Substitutions in a minibinder against a Methylophilus tetratricopeptide repeat protein

The target is a tetratricopeptide repeat-containing protein from Methylophilus.

Target sequence: MQNKQTDFYETWKALTHEGNAYFHANAYIQALACYEHARSMLLQYFEEWGTPDDAVAALVVSYLNLADTQQRLGRSHEAADTLCMVHERLVLSIQHPATEPALREAACRHQRETFAALTQFAQAQNQDPRVCPLVEACLARTNVSMQLSLPINGPTSRVH

Starting binder sequence: MSEIEARIDEALEELAYELFDVMVANPSSYGDEESTRLYEALNWLFQELIFRRFDRTMRRRREEEER

The predicted pose of the binder on its target:
Amino acid sequence: MQNKQTDFYETWKALTHEGNAYFHANAYIQALACYEHARSMLLQYFEEWGTPDDAVAALVVSYLNLADTQQRLGRSHEAADTLCMVHERLVLSIQHPATEPALREAACRHQRETFAALTQFAQAQNQDPRVCPLVEACLARTNVSMQLSLPINGPTSRVH
Amino acid sequence: MSEIEARIDEALEELAYELFDVMVANPSSYGDEESTRLYEALNWLFQELIFRRFDRTMRRRREEEER
């Protein structure tokens, strides 16, 4: 029988690993090209990827790698947009009444990762007036069930 | 041993989700640079766990198709 899913996975994996190798070598332009291709492929084959959890996981990996690379290139506005796009996609999947249960569950799990990514990104960019409002607006629009317990650039509420 | 590895990986994946939640709730517990390094390490671990899970899934499907 046809191994299309294996072909998609192997190609996506190869692109991601190549991107990772460039990223660790500080070759961010080359890494960016690999990660853009990996994301594009994942989006094209999202519904054929296997289980919904695997598809969502690959989606998040692709977007986070792309955003990290954009940030390293000094393209923080683009990185914020990339992070917001994936986070909003997951939250919309959670909220849409027609979303299949397995996809909704996967989105619920992985939005915890994208939420952390946005929070850490905003903290790293804490004095950039172009970027912090974008992240804050994204978090406000998605209005996840959890209320943010700390402002993005406020004081820490550390325990021990 | 792939069954044991899968159980360990699943436990690590669940722990990673819990740690992401803690980081959101406590974004500067150790200072900005330490928090960033911890977050980056957690992200790379999570990506590795995802790849390992995909390899197991694809291996299982190939085995089913060969039967």

All structures and binding outcomes here come from computation, and none has been measured.

S35N appears inconsequential for predicted binding. In the starting design, which is the first parent, S35 on the binder's second helix only grazes target Q120, and asparagine finds no steady partner. The backbone hydrogen bond from binder P27 to target Q123 also disappears, at no evident cost.

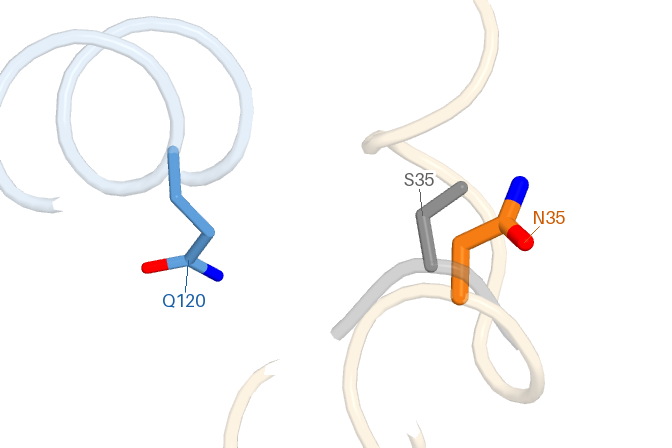
S35N beside target Q120, with the old side chain in gray, the new one in orange and target residues in blue. Only one of the repeated predictions is pictured each time, with dashes for its possible hydrogen bonds; the text counts only contacts that most of the models share.

The E65Y substitution is predicted to spare affinity for the target. Near the end of the second helix, E65 brushes target Q2 and N3. Tyrosine rests against target M1, and binder S35 gains a hydrogen bond to target Q120. Contact with a chain terminus, often a mobile region, may be worth little.

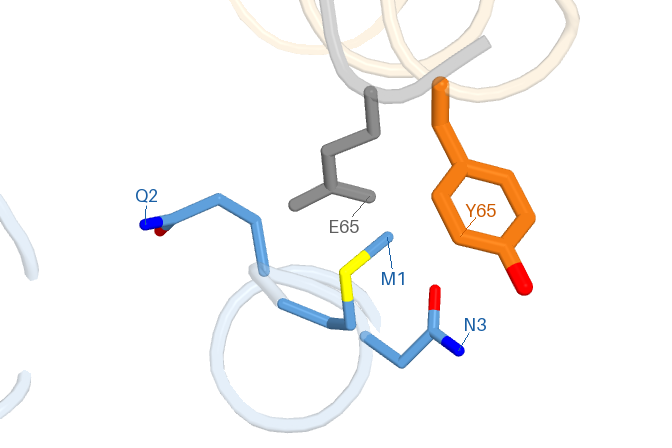
E65Y with target M1, Q2 and N3.

E65R makes modelled binding no different. Arginine reverses the charge but only skims target N3. Acidic, aromatic and basic side chains all fare alike, suggesting that little depends on this position.

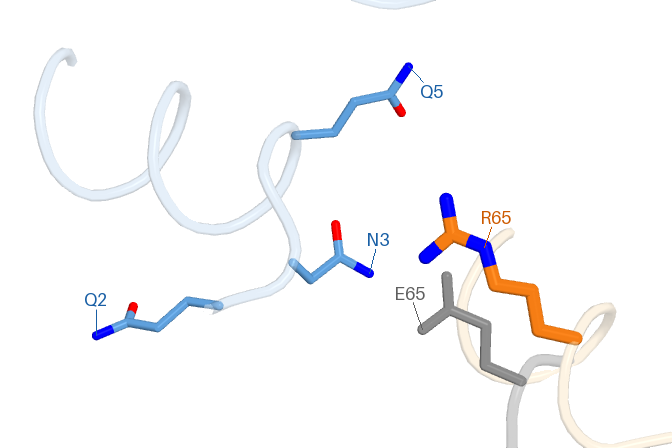
E65R with target Q2, N3 and Q5.

Relative to the parent, W44N makes the predicted interaction neither stronger nor weaker. The tryptophan, on the second helix, lies against target N20, F23 and H24, whereas asparagine keeps no steady contact. The contacts do not explain why so large a ring is dispensable.

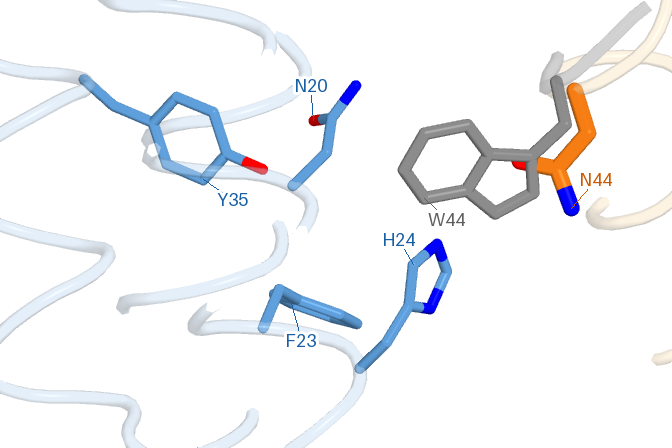
W44N with target N20, F23, H24 and Y35.

What T57H does to computed binding is leave it as is. Threonine, on the second helix, is only just within reach of target D54, and histidine forms a hydrogen bond to it. Such a bond may merely replace those that both groups make with water.

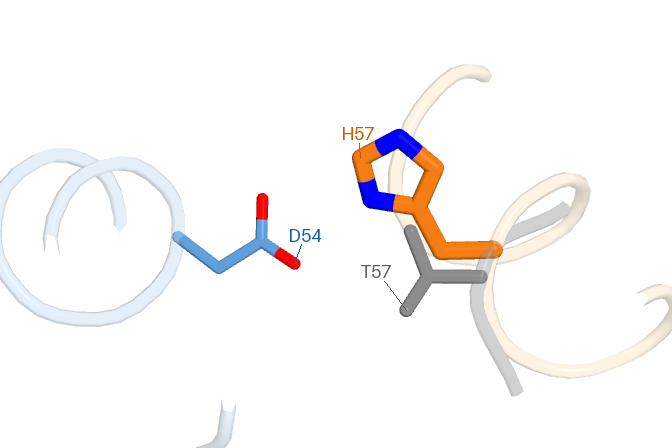
T57H with target D54.

Q47L appears severely detrimental to predicted binding. From the middle of the second helix, Q47 hydrogen-bonds to target N20 and N65 while packing against target V61. Leucine keeps the packing but cannot make the hydrogen bonds, probably leaving the target's amides covered and without a partner. A new bond from binder D55 to the backbone of target Y9 does not compensate.

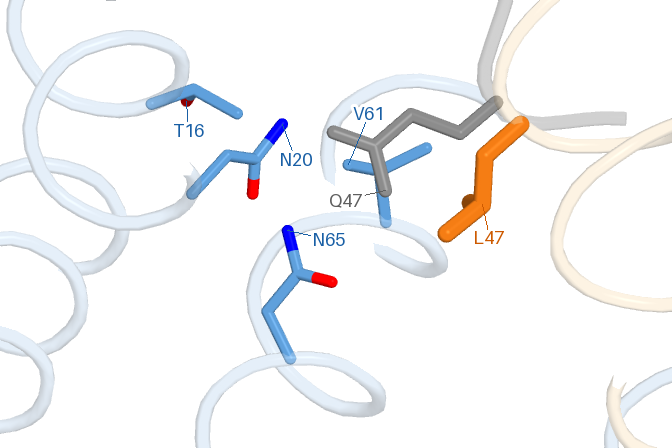
Q47L with target T16, N20, V61 and N65.

The R61L substitution boosts predicted affinity, and this mutant becomes the parent. Late in the second helix, arginine's hydrogen bond to target Q5 gives way to leucine packing against the same residue. Binder T57 and M58 gain packing with target Y9 and E10, respectively, while binder D55 loses its hydrogen bond to Y9. A shorter, nonpolar side chain may let this end of the helix settle more snugly.

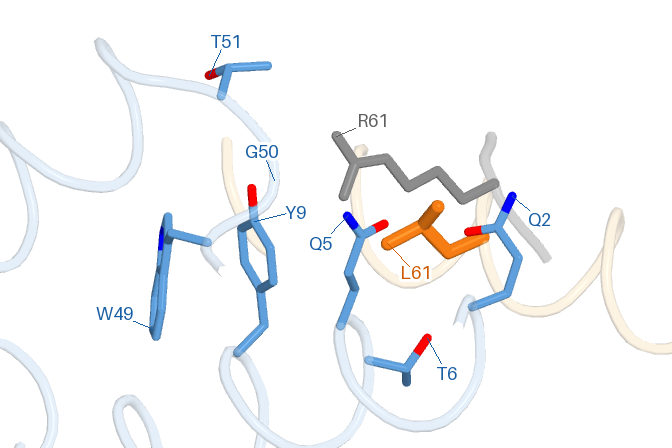
R61L with target Q5, T6, Y9 and W49 among the nearby residues.

I50E makes predicted binding far weaker. I50, on the second helix, sits against the small, nonpolar A57 of the target. The mutant cannot be placed on the target with confidence, so its contacts are unknown. A plausible cause is the cost of burying a carboxylate on a hydrophobic patch.

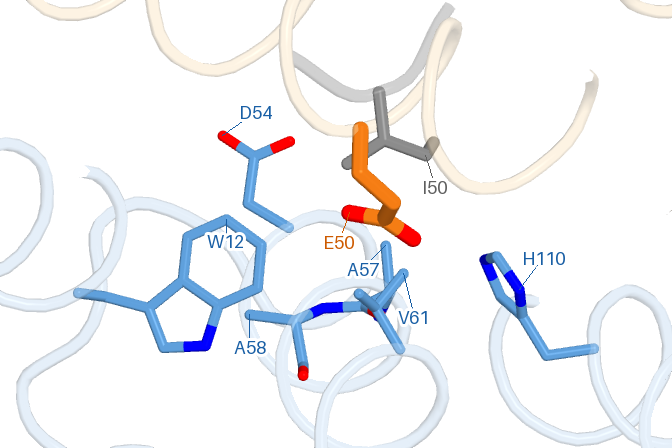
I50E, laid onto the parent's pose, with target W12, D54, A57 and V61 among the nearby residues.

Relative to the parent, E18D leaves the modelled interaction about as strong. E18, on the first helix, forms a salt bridge with target R112 in the starting design but hardly reaches it in the current parent. Aspartate restores the bridge, which seems to matter little, perhaps because binder D21 can also pair with R112.

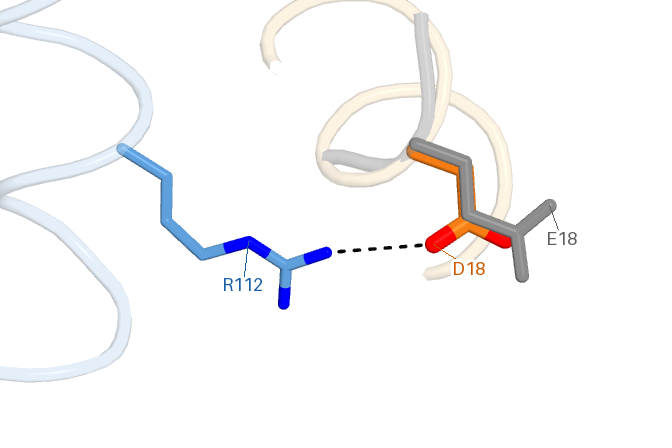
E18D with target R112.

F20L is expected to leave binding as it is. Leucine packs from the first helix against target E113 and A116, just as phenylalanine does. Nearby, binder Y17 and F46 lose packing with target H110, while Y17 gains it with target E113 and binder I50 with target W12. The site apparently does not require a ring.

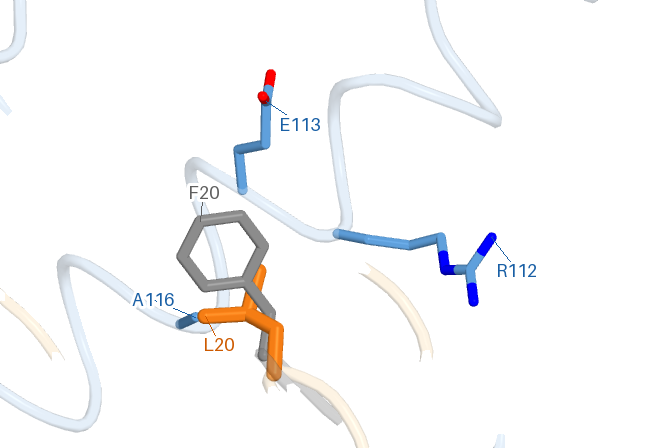
F20L with target R112, E113 and A116.

F46D appears highly detrimental in the prediction. The phenylalanine, on the second helix, covers target H110 and E113. Aspartate gives up that packing and brings a negative charge close to E113, while binder T57 and M58 lose their packing with target Y9 and E10. Both the missing ring and the repulsion could contribute.

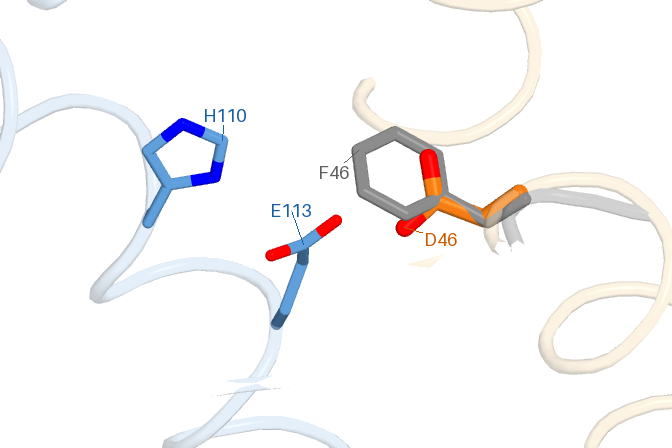
F46D with target H110 and E113.

The F20Y substitution spares computed affinity. Tyrosine keeps the packing against target E113 and A116, and its hydroxyl adds no new contact. Together with the leucine mutant, this suggests that a sizeable, largely hydrophobic side chain is enough here.

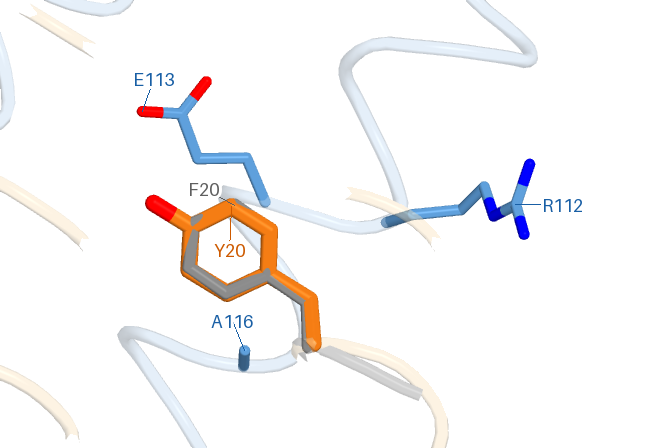
F20Y with target R112, E113 and A116.

F54I makes predicted binding stronger, and this mutant, which retains R61L, becomes the parent. On the second helix, phenylalanine contacts target Y9, W12, D54 and A58. Isoleucine keeps Y9 and D54 and exchanges the others for target W49. Binder F51 and D55 gain hydrogen bonds to target Y9, and D55 also packs against it, although binder T36, T57 and M58 lose contacts. The smaller, branched side chain may fit better among the target's aromatic rings, helping its neighbors engage Y9.

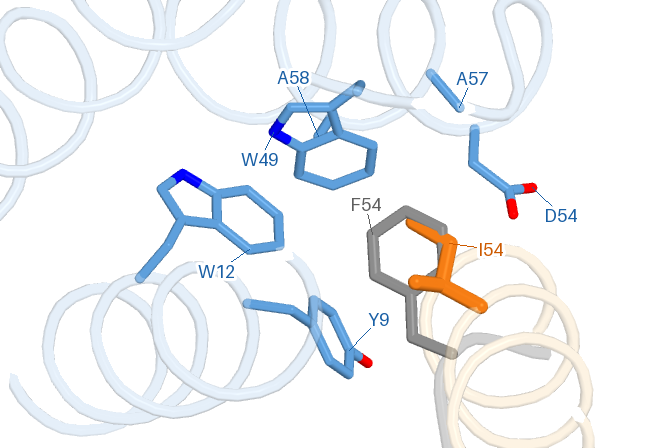
F54I with target Y9, W12, W49, D54, A57 and A58.

Relative to the parent, V24D weakens the modelled interaction. V24, on the first helix, rests against target F115 and A116. Aspartate keeps these contacts and adds a hydrogen bond to the A116 backbone, and binder T36 regains one to target Q120. These bonds probably fail to repay the cost of stripping water from a charge on a nonpolar surface.

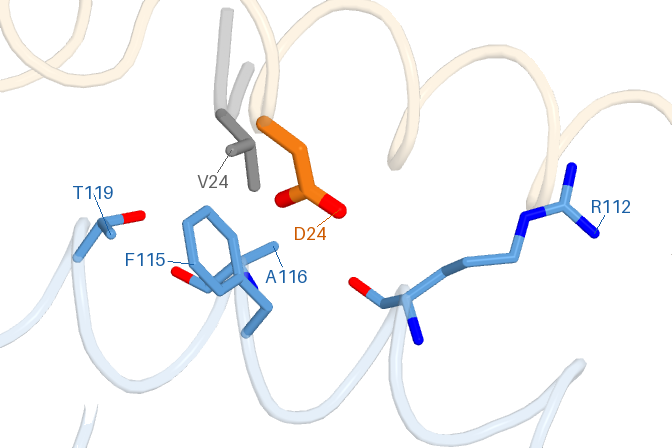
V24D with target R112, F115, A116 and T119.

What F46R does to predicted binding is weaken it greatly. Arginine forms a salt bridge with target E113 but loses the ring's packing against H110 and E113. Since either charge fares much worse than phenylalanine, the shared loss of hydrophobic packing is a likelier explanation than repulsion alone.

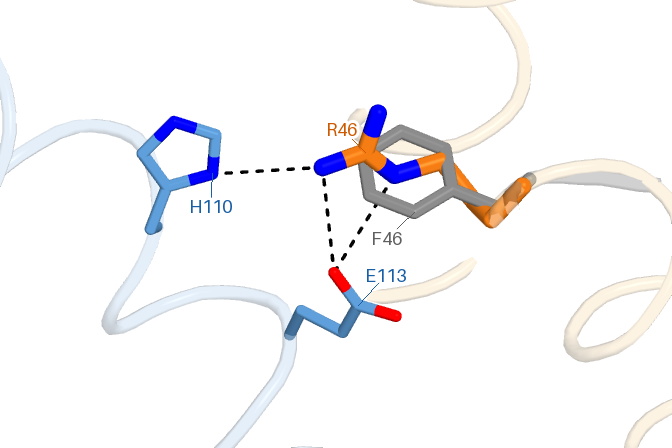
F46R with target H110 and E113.

I54K appears detrimental to computed binding. Lysine still packs against target Y9 and D54, forms a salt bridge with D54 and hydrogen-bonds to the backbone of target W49. However, the packing against W49 is lost, as is binder T57's hydrogen bond to target D54. The site seems to prefer a well-fitting hydrophobic group to a charge, even one with partners.

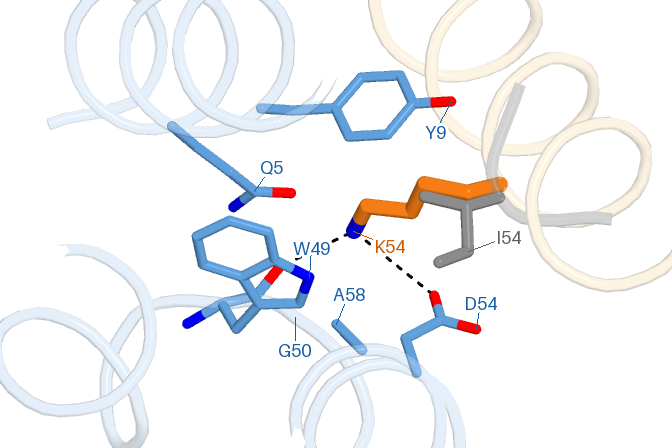
I54K with target Y9, W49 and D54 among the nearby residues.

The R62L substitution is predicted to compromise affinity. Both side chains pack against target T6 from late in the second helix, so the direct contacts offer no explanation. Elsewhere, binder I54 loses its packing with target W49 and binder P27 gains packing with target Q123, which may reflect a less favorable seating of the binder.

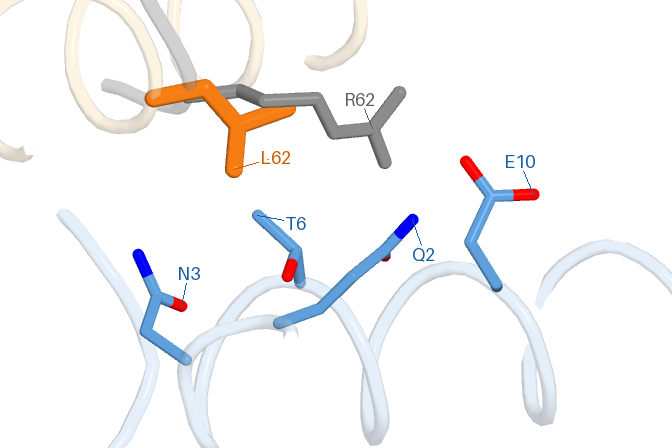
R62L with target Q2, N3, T6 and E10.

V24A makes no real difference to modelled binding. Alanine still touches target F115 and A116. Binder M23 and S28 gain hydrogen bonds to target Q120, and binder P27 packs against target Q123. Given the aspartate result, staying nonpolar seems to matter more here than keeping valine's bulk.

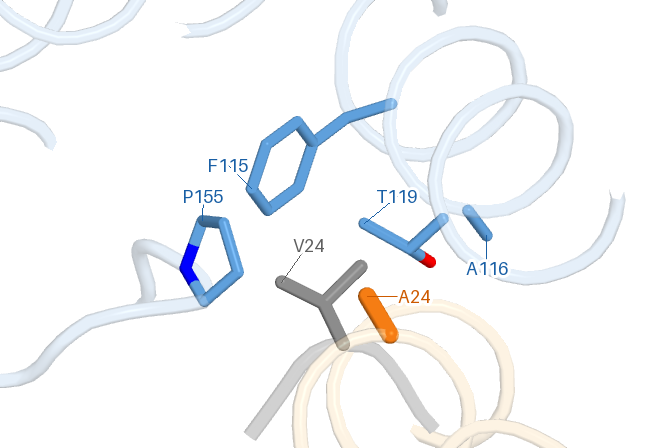
V24A with target F115, A116, T119 and P155.

The best design overall is R61L+F54I, which has a confidently modelled interface and is predicted to bind more strongly than the starting design.

Final binder sequence: MSEIEARIDEALEELAYELFDVMVANPSSYGDEESTRLYEALNWLFQELIFRRIDRTMRRLREEEER

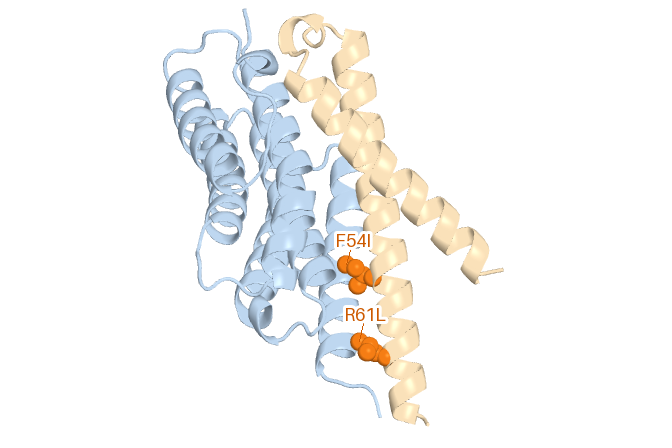
The final complex, with the target in pale blue, the binder in pale orange and the side chains changed by R61L+F54I as orange spheres.

The predictions favor a binder whose second helix carries a hydrophobic face with a precisely placed polar group. Binder position 46 wants a side chain like phenylalanine over target H110 and E113, position 50 a nonpolar one against target A57, and position 47 a glutamine bonded to target N20 and N65. At binder position 54, isoleucine suits target Y9 and W49 better than phenylalanine or lysine. Leucine is favored over arginine at binder position 61, although it is not a notable contact in the final model, while arginine is favored at 62.

On the first helix, binder position 20 accepts phenylalanine, leucine or tyrosine, and position 24 a small nonpolar residue. Binder positions 18, 35, 44, 57 and 65 tolerate the substitutions tried. The final model also has binder Y17, Y39, F51 and M58 packed against the target, and salt bridges from binder D21, E40, R53 and D55, but their importance is untested.

The predictions disfavor removing the amide at binder position 47 and introducing charge at 24, 46, 50 or 54, even where that charge gains a hydrogen bond or salt bridge.